Student: The target is the molybdopterin synthase sulfur carrier subunit from Bacillales: MNKILFFAHLRDEVGEESVQLEVAGKTVAEVKAIVAEQYKVAKLDTAMTAINEEFAPNEEVIQDGDVIALIPPVSGG

The starting binder is an antibody Fv: VH: EVQLVESGGGLVQPGGSLRLSCAASEITLEDATLRWVRQAPGKGLEWVSDIPGPSFAIYADSVKGRFSISRDNSKNTMYLQMSDLRAEDTAVYYCARELRHGGLLSSVWGQGTTVTVSS VL: DIQMTQSPASLSASVGDRVTISCQASQDIDKYVNWYQHKPGRAPKLLIFDASKLQTGVPSRFSGSGSGTHFTLTISSLQPEDIATYYCLQYYDVFETFGGGTKVEIK

Computed backbone of the complex, before any changes:
């Protein structure tokens, strides 16, 4: 079981502060696809990801108990 | 109904430190987005910091490197550690708790605690 | 940072008047604006989230609209208890930004 946290407007797009999903063994890219489909969130592929408070690439594999944060890209102002 | 209470404000000299507390009752801070917002005398509201869930905090540029937000879920309390305080940090500081569930938003704010930075 | 320009800075109106407050964002932020009411000595209060959704317990005379860069808060019939300063807040970015506020008074 993994907790997925959302930053900024992603919380409103999902309608939750966080969700719990069974995604151990999946990549970050696969997690983004699952979340986008299940919660009808447009285009998560540009979101940054942190695993246990460290930024992670799309290819990183999720471990059981990992906390995953999805963060929209910082705007240029 | 008072669900969030800030404390720890006071008078401090420039360069000093303070730790603000935001204690919750009848609501849990766990898994909620927690924030600090301040209002300097005669000014509008200014966002200071957020901490979403058990994750790292985001800070306004004006306080980055000087302020540190944290939470203690066992005490149902959030903290703002302020260091290297300056006159422009003089403000009323509000804590807030936001929780989204099922597309609804719960938004609860404290009454504020006053920080005065003066010689 | 995303700038939120709020207008007017202040206004005076009579009880029963329709009041409209505007916020302009420096870039497209979709619908990700909240509106807050703040009275001196009191906690800020959320009125509207996601540009147009009325928060539970807020009177129906309050409404919000807009998307993209232009947003409004409307009070359909101003009441004495609506004397306050009103703020928009963008949360499209992780670095959130309040507008400068609009002080509403009764003439």
């Amino acid at each position: 079981m993994n907790k997925i946290l959302f930053f900024a407007h992603l919380r409103d797009e999902v309608g939750e502060e966080s969700v719990q999903l069974e995604v151990a063994g999946k990549t970050v890219a696969e997690v983004k696809a699952i979340v986008a489909e299940q919660y009808k969130v447009a285009k998560l592929d540009t979101a940054m990801t942190a695993i246990n408070e460290e930024f992670a690439p799309n290819e990183e594999v999720i471990q059981d108990g990992d906390v995953i944060a999805l963060i929209p890209p910082v705007s240029g102002g | 109904e008072v669900q969030l209470v800030e404390s720890g404000g006071g008078l401090v000299q420039p360069g000093g430190s303070l730790r603000l507390s935001c204690a919750a009752s009848e609501i849990t801070l766990e898994d909620a987005t927690l924030r600090w917002v301040r209002q300097a005398p005669g000014k509008g509201l200014e966002w200071v910091s957020d901490i979403p869930g058990p994750s790292f905090a985001i800070y306004a540029d004006s306080v980055k490197g000087r302020f540190s937000i944290s939470r203690d879920n066992s005490k149902n309390t959030m903290y703002l550690q302020m260091s290297d305080l300056r006159a422009e940090d003089t403000a009323v500081y509000y804590c807030a708790r936001e929780l989204r569930h099922g597309g609804l938003l719960s938004s609860v704010w404290g009454q504020g605690t006053t920080v005065t930075v003066s010689s | 940072d995303i700038q939120m320009t709020q207008s007017p800075a202040s206004l005076s109106a009579s009880v029963g008047d329709r009041v409209t407050i505007s916020c302009q964002a420096s870039q497209d932020i979709d619908k990700y604006v909240n509106w807050y009411q703040h009275k001196p000595g009191r906690a800020p209060k959320l009125l509207i989230f996601d540009a147009s959704k009325l928060q539970t317990g807020v009177p129906s005379r309050f409404s919000g609209s807009g998307s993209g860069t232009h947003f409004t808060l409307t009070i359909s019939s101003l009441q004495p208890e609506d004397i306050a300063t009103y703020y928009c807040l963008q949360y499209y970015d992780v670095f959130e930004t309040f507008g400068g506020g609009t002080k509403v008074e009764i003439k």

Where does it sit?

Tutor: It covers a helical stretch including His9, Arg11 and Asp12, a strand face including Lys3, Leu5 and Phe7, and nearby loops. Binder residues carry VH or VL, numbered sequentially along each chain, and all others are the target's. Every structure and binding outcome here is computed, with nothing measured.

Student: Is the VL Tyr32 to Phe variant an improvement?

Tutor: No, predicted binding is neither better nor worse. In CDR-L1, the tyrosine rests against His9, Asp12 and Glu13 and hydrogen-bonds to Glu13. Phenylalanine loses that bond but keeps the packing, so the hydroxyl seems dispensable. The starting sequence remains the working design.

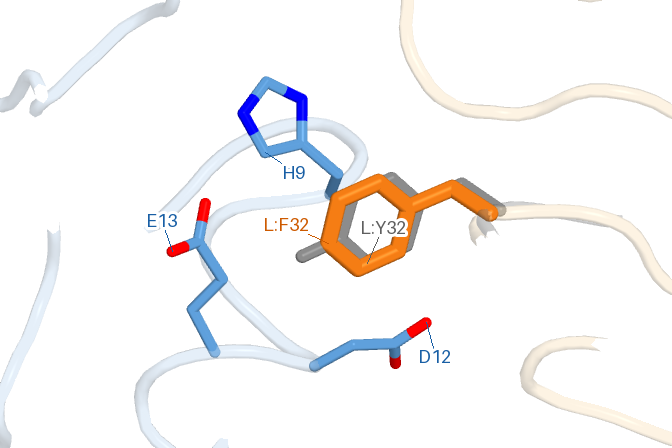
VL Tyr32 to Phe beside His9, Asp12 and Glu13, with the old side chain gray, the new one orange and target residues blue. Dashes in these pictures mark polar contacts in a single prediction; the description keeps to bonds found in a majority of the models.

Student: Does the binder do better with VH Phe56 to Val plus VL Val94 to Phe?

Tutor: No, it is predicted to do far worse. VH Phe56 in CDR-H2 lies against Phe7, Ala50 and Glu53, while VL Val94 in CDR-L3 meets Phe7 and Pro72. The variant has no reliable pose. Shrinking one may leave a hollow and enlarging the other may crowd the site, but their effects cannot be separated.

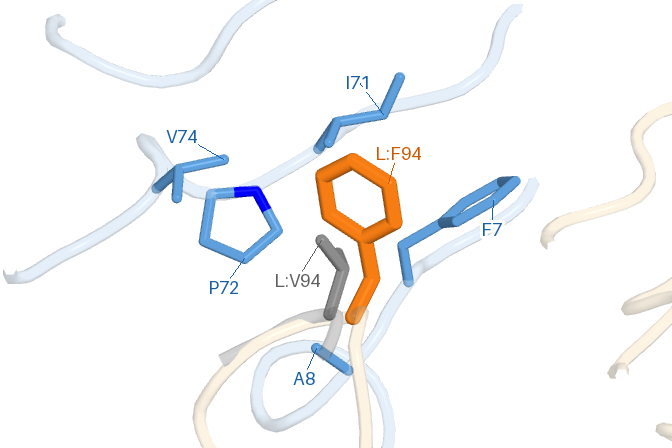
VL Val94 to Phe, with Phe7, Pro72 and Val74.

Student: How does VH Pro54 to Glu affect recognition?

Tutor: Predicted recognition improves, and this becomes the working design. The CDR-H2 proline sits against Leu5, whereas glutamate only grazes Lys3, Leu5 and Glu53. VL Ile2 also loses contact with Ser75. These contacts do not explain the gain, though a freer backbone or a negative charge near Lys3 might help.

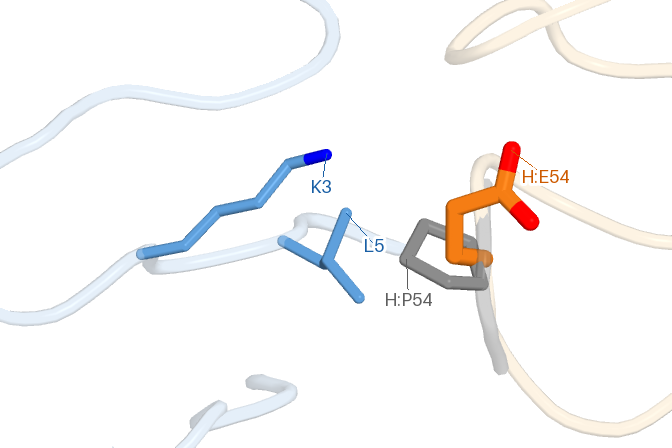
VH Pro54 to Glu, with Lys3 and Leu5.

Student: Should VH Ile58 to Lys with VL Val94 to Thr bind worse than the working design?

Tutor: Yes, far worse in the prediction. Both original residues, in CDR-H2 and CDR-L3, offer hydrocarbon to Phe7, and the variant cannot be placed with confidence. A charge and a hydroxyl probably suit that oily patch poorly, though either could be responsible.

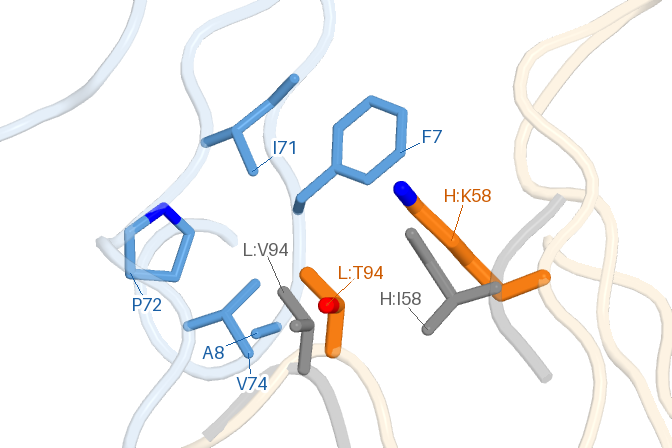
VH Ile58 to Lys and VL Val94 to Thr, with Phe7, Pro72 and Val74.

Student: What is the expected consequence of VH Ala32 to Tyr?

Tutor: Decline. This CDR-H1 alanine only brushes Glu17, and tyrosine finds no lasting contact. VL Ile2 regains Ser75, but VH Thr33 stops packing against Arg11, as does VH Phe56 against Phe7. The bulky ring may disturb the neighbouring loops.

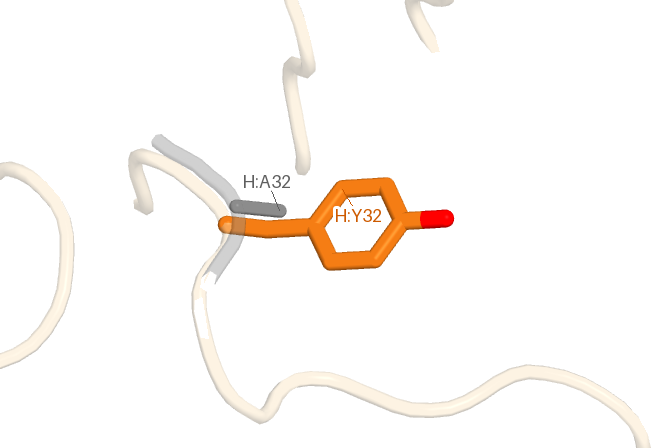
VH Ala32 to Tyr, with no target residue near enough to be drawn.

Student: Quick question: does binding go up with VH Arg100 to Lys plus VH Gly102 to Arg?

Tutor: No, modelled binding is worse. In CDR-H3, VH Arg100 forms salt bridges with both Asp12 and Glu17. Lysine keeps the backbone bonds to Glu17 but bridges only to Asp12, perhaps because its compact amine spans less than a guanidinium group. VH Arg102 simply retains glycine's backbone bonds to Gly15 and Glu16. Either replacement could contribute to the drop.

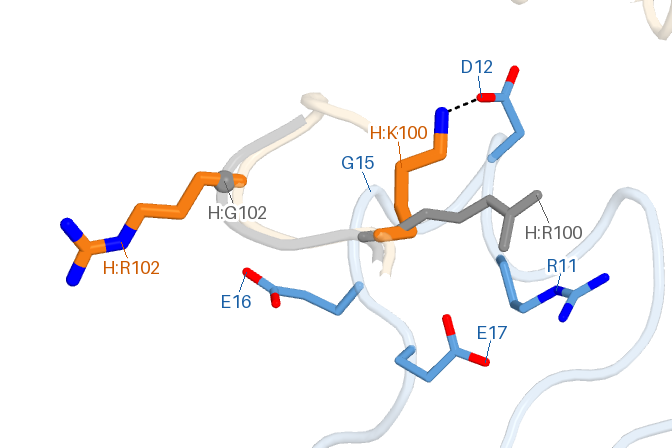
VH Arg100 to Lys and VH Gly102 to Arg, with Asp12, Gly15, Glu16 and Glu17.

Student: Does VH Phe56 to Ala with VH Ile58 to Glu represent an improvement?

Tutor: No, a large predicted regression. In the working design, VH Phe56 reaches Phe7, Ala50, Glu53 and Ile71, with VH Ile58 also against Phe7. No dependable pose emerges for the variant. Removing a ring while adding a charge plausibly undoes this hydrophobic cluster.

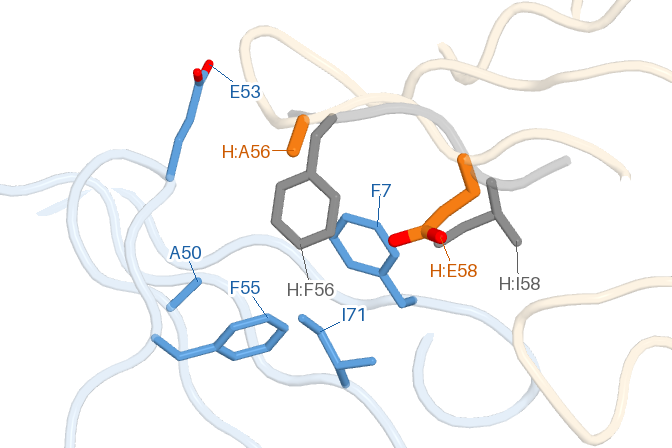
VH Phe56 to Ala and VH Ile58 to Glu, with Phe7, Ala50, Glu53 and Ile71.

Student: With VH Glu54 in place, does the binder do better with VL Tyr32 to Phe?

Tutor: No, predicted binding is about the same. Both rings lie against His9 and Glu13, and losing the hydrogen bond to Glu13 again makes little difference. The working design keeps tyrosine.

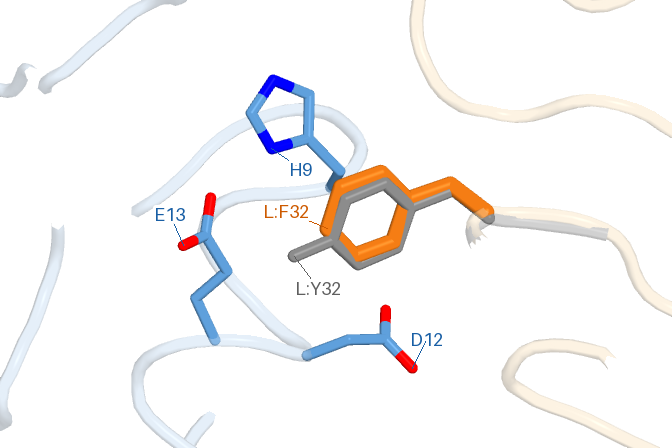
VL Tyr32 to Phe, with His9, Asp12 and Glu13.

Student: Could you help me understand the effect of VH Phe56 to His with VL Tyr32 to Asn?

Tutor: Recognition is predicted to suffer. Histidine touches Glu53 and hydrogen-bonds to its backbone, but gives up Phe7, Ala50 and Ile71. Asparagine stays against His9 and trades Glu13 for a hydrogen bond to Asp12. VH Arg100 also loses its bridge to Glu17. The new polar bonds apparently cannot repay these losses, though neither replacement can be singled out.

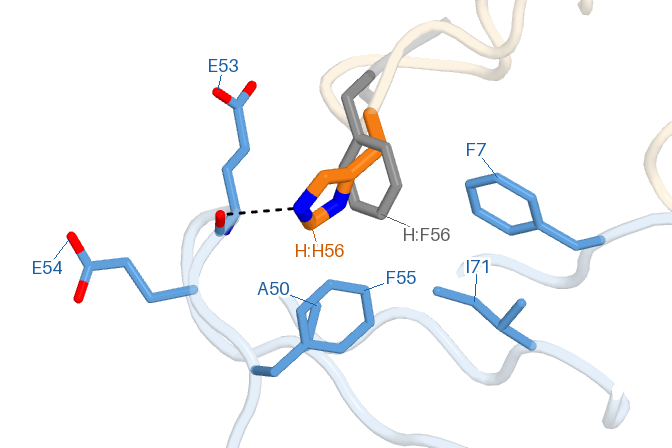
VH Phe56 to His, with Phe7, Ala50, Glu53 and Ile71.

Student: Should VL Tyr32 to Phe with VL Tyr91 to Asn bind worse than the working design?

Tutor: No, it is predicted to bind far better, and both replacements carry forward. VL Tyr91 in CDR-L3 presses against His9 and Asp12. Asparagine gives up that packing, keeps the backbone bond to His9 and hydrogen-bonds to Asp12. VL Phe32 loses the bond to Glu13 but now touches Asp12 as well as His9 and Glu13.

Since phenylalanine alone is neutral, the gain probably comes from asparagine or from the pairing. A small amide may suit the carboxylate of Asp12 better than a bulky ring does.

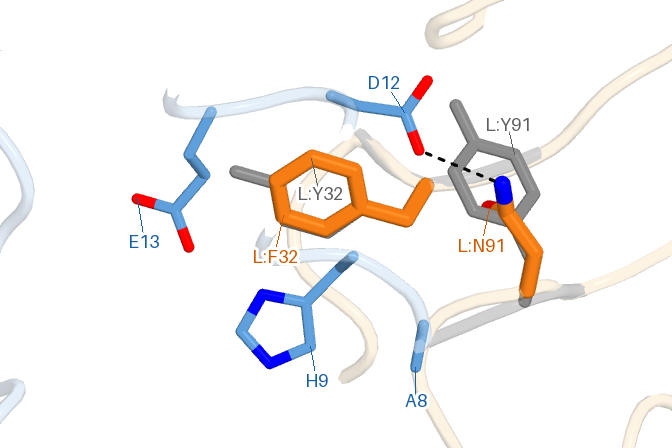
VL Tyr32 to Phe and VL Tyr91 to Asn, with His9, Asp12 and Glu13.

Student: What verdict describes the predicted consequence of VH Phe56 to Gly?

Tutor: Decline, and a steep one. The ring covers Phe7, Ala50, Glu53 and Ile71, while glycine scarcely reaches Phe7 and Glu53. Made alone, this replacement points to the ring as an anchor, although glycine may also loosen the loop.

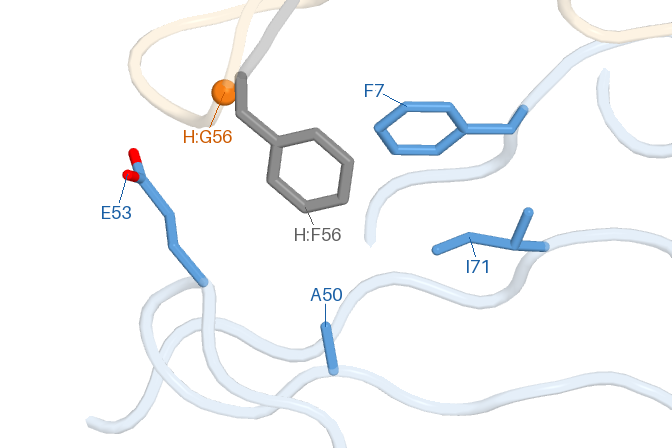
VH Phe56 to Gly, with Phe7, Ala50, Glu53 and Ile71.

Student: Does VH Asp31 to Leu make it bind better?

Tutor: No, modelled binding is far worse. The CDR-H1 aspartate forms a salt bridge with Lys3, which leucine cannot do, and leucine only skims Lys3 and Glu17. VH Glu54 takes over the bridge, but VH Arg100 loses its own to Glu17 and its packing on Arg11. The aspartate may therefore help position the wider interface.

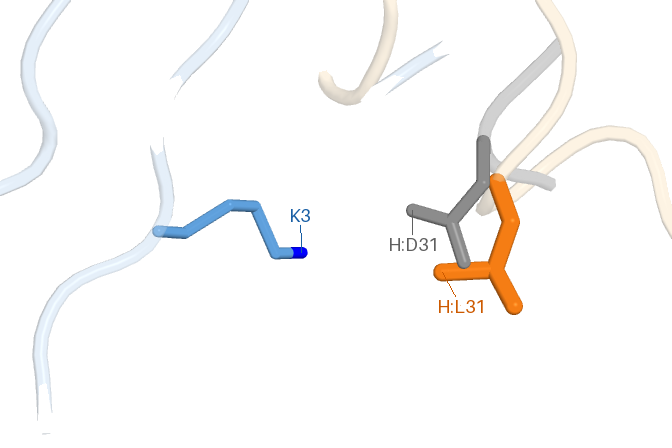
VH Asp31 to Leu, with Lys3.

Student: Is VH Ile58 to Lys on its own an improvement?

Tutor: No, a large regression is predicted. Isoleucine nestles against Phe7, and lysine hardly meets it. A flexible, charged chain seems a poor substitute for branched hydrocarbon here. This could also account for the earlier result with VL Thr94, leaving threonine's own effect unknown.

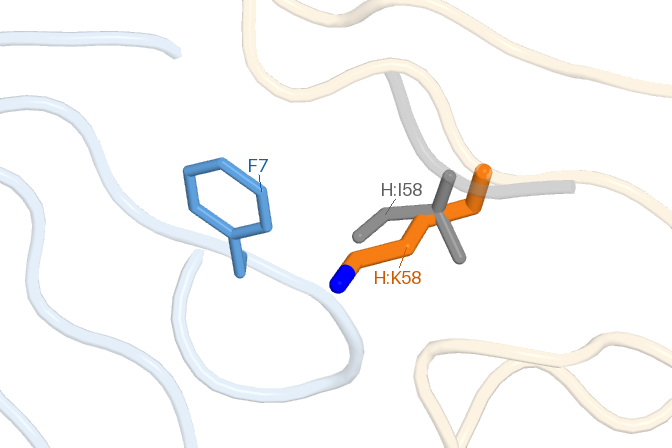
VH Ile58 to Lys, with Phe7.

Student: Does the binder do better with VH Pro52 to Ala?

Tutor: Yes, predicted binding is better, and alanine joins the working design. Both residues touch Phe7, so the differences lie around them. VH Ser55 leaves Phe7 to hydrogen-bond with Glu53, VH Phe56 extends to Ala69, and VL Gln27 replaces VL Asp93 in a hydrogen bond to Ser75. Removing proline's constraint may let CDR-H2 settle more snugly.

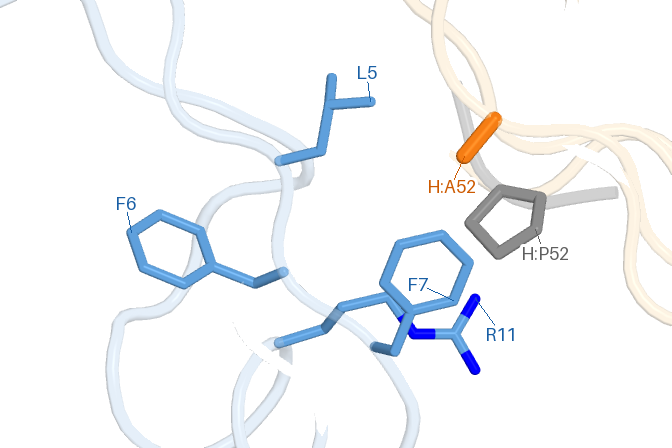
VH Pro52 to Ala, with Leu5, Phe7 and Arg11.

Student: What happens to recognition with VH Ala52 to Pro plus VH Phe56 to Tyr?

Tutor: It suffers greatly in the prediction. Proline still touches Phe7, but tyrosine keeps only Phe7 and Glu53, losing Leu5, Ala50, Ala69 and Ile71. The bond from VH Ser55 to Glu53 also disappears. Restoring proline presumably surrenders the previous gain, and the larger drop suggests that the hydroxyl also fits poorly in this nonpolar patch.

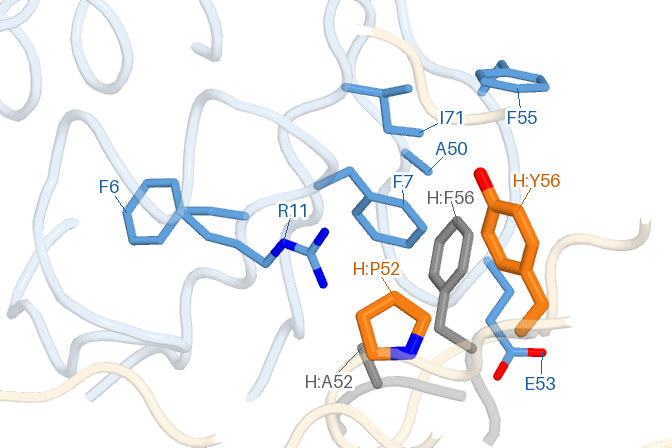
VH Ala52 to Pro and VH Phe56 to Tyr, with Phe7, Ala50, Glu53 and Ile71.

Student: Should VH Gly102 to Arg alone bind worse than the working design?

Tutor: Yes, it is expected to bind worse. The backbone bonds to Gly15 and Glu16 persist, arginine gains no salt bridge, and VL Gln27 loses its bond to Ser75. The local contacts leave the drop unexplained, though the loop may prefer glycine's flexibility. This replacement could also underlie the earlier decline with VH Lys100.

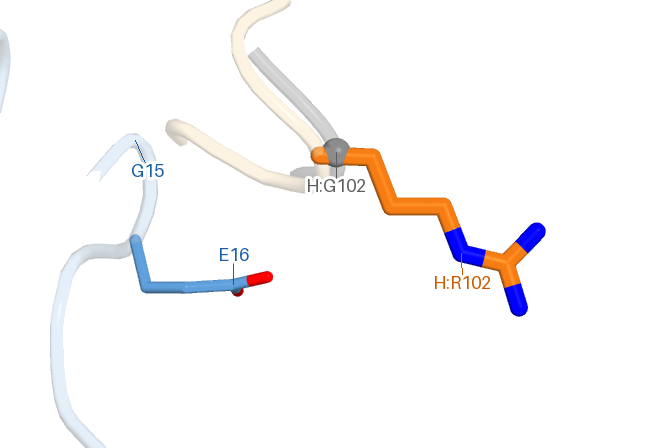
VH Gly102 to Arg, with Gly15 and Glu16.

Student: Which design comes out best overall?

Tutor: The one with VH Pro52 to Ala, VH Pro54 to Glu, VL Tyr32 to Phe and VL Tyr91 to Asn. It has a confidently modelled interface and is predicted to bind far better than the start.

Its sequence is: VH: EVQLVESGGGLVQPGGSLRLSCAASEITLEDATLRWVRQAPGKGLEWVSDIAGESFAIYADSVKGRFSISRDNSKNTMYLQMSDLRAEDTAVYYCARELRHGGLLSSVWGQGTTVTVSS VL: DIQMTQSPASLSASVGDRVTISCQASQDIDKFVNWYQHKPGRAPKLLIFDASKLQTGVPSRFSGSGSGTHFTLTISSLQPEDIATYYCLQNYDVFETFGGGTKVEIK

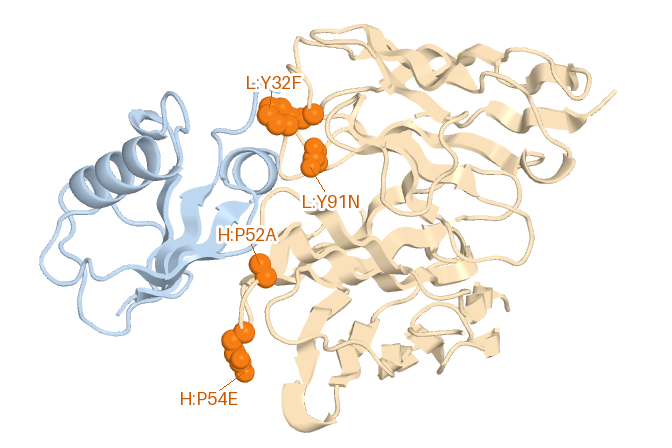
The whole final complex, with the target pale blue, the binder pale orange and side chains that differ from the start as orange spheres.

Student: So what does this target want from a binder?

Tutor: The predictions favor hydrophobic cover around Phe7, from phenylalanine at VH 56 and isoleucine at VH 58, with alanine at VH 52 and glutamate at VH 54 preferred over proline. They favor aspartate at VH 31 facing Lys3. Around His9 and Asp12, they favor asparagine at VL 91 alongside an aromatic ring at VL 32.

The best design also keeps VH Arg100 bridging Asp12 and Glu17, though its role is not isolated, and VH Gly102 bonding through its backbone to Gly15 and Glu16. The predictions argue against small or polar residues at VH 56, charge at VH 58, losing the acid at VH 31, and bulky side chains at VH 32 or VH 102.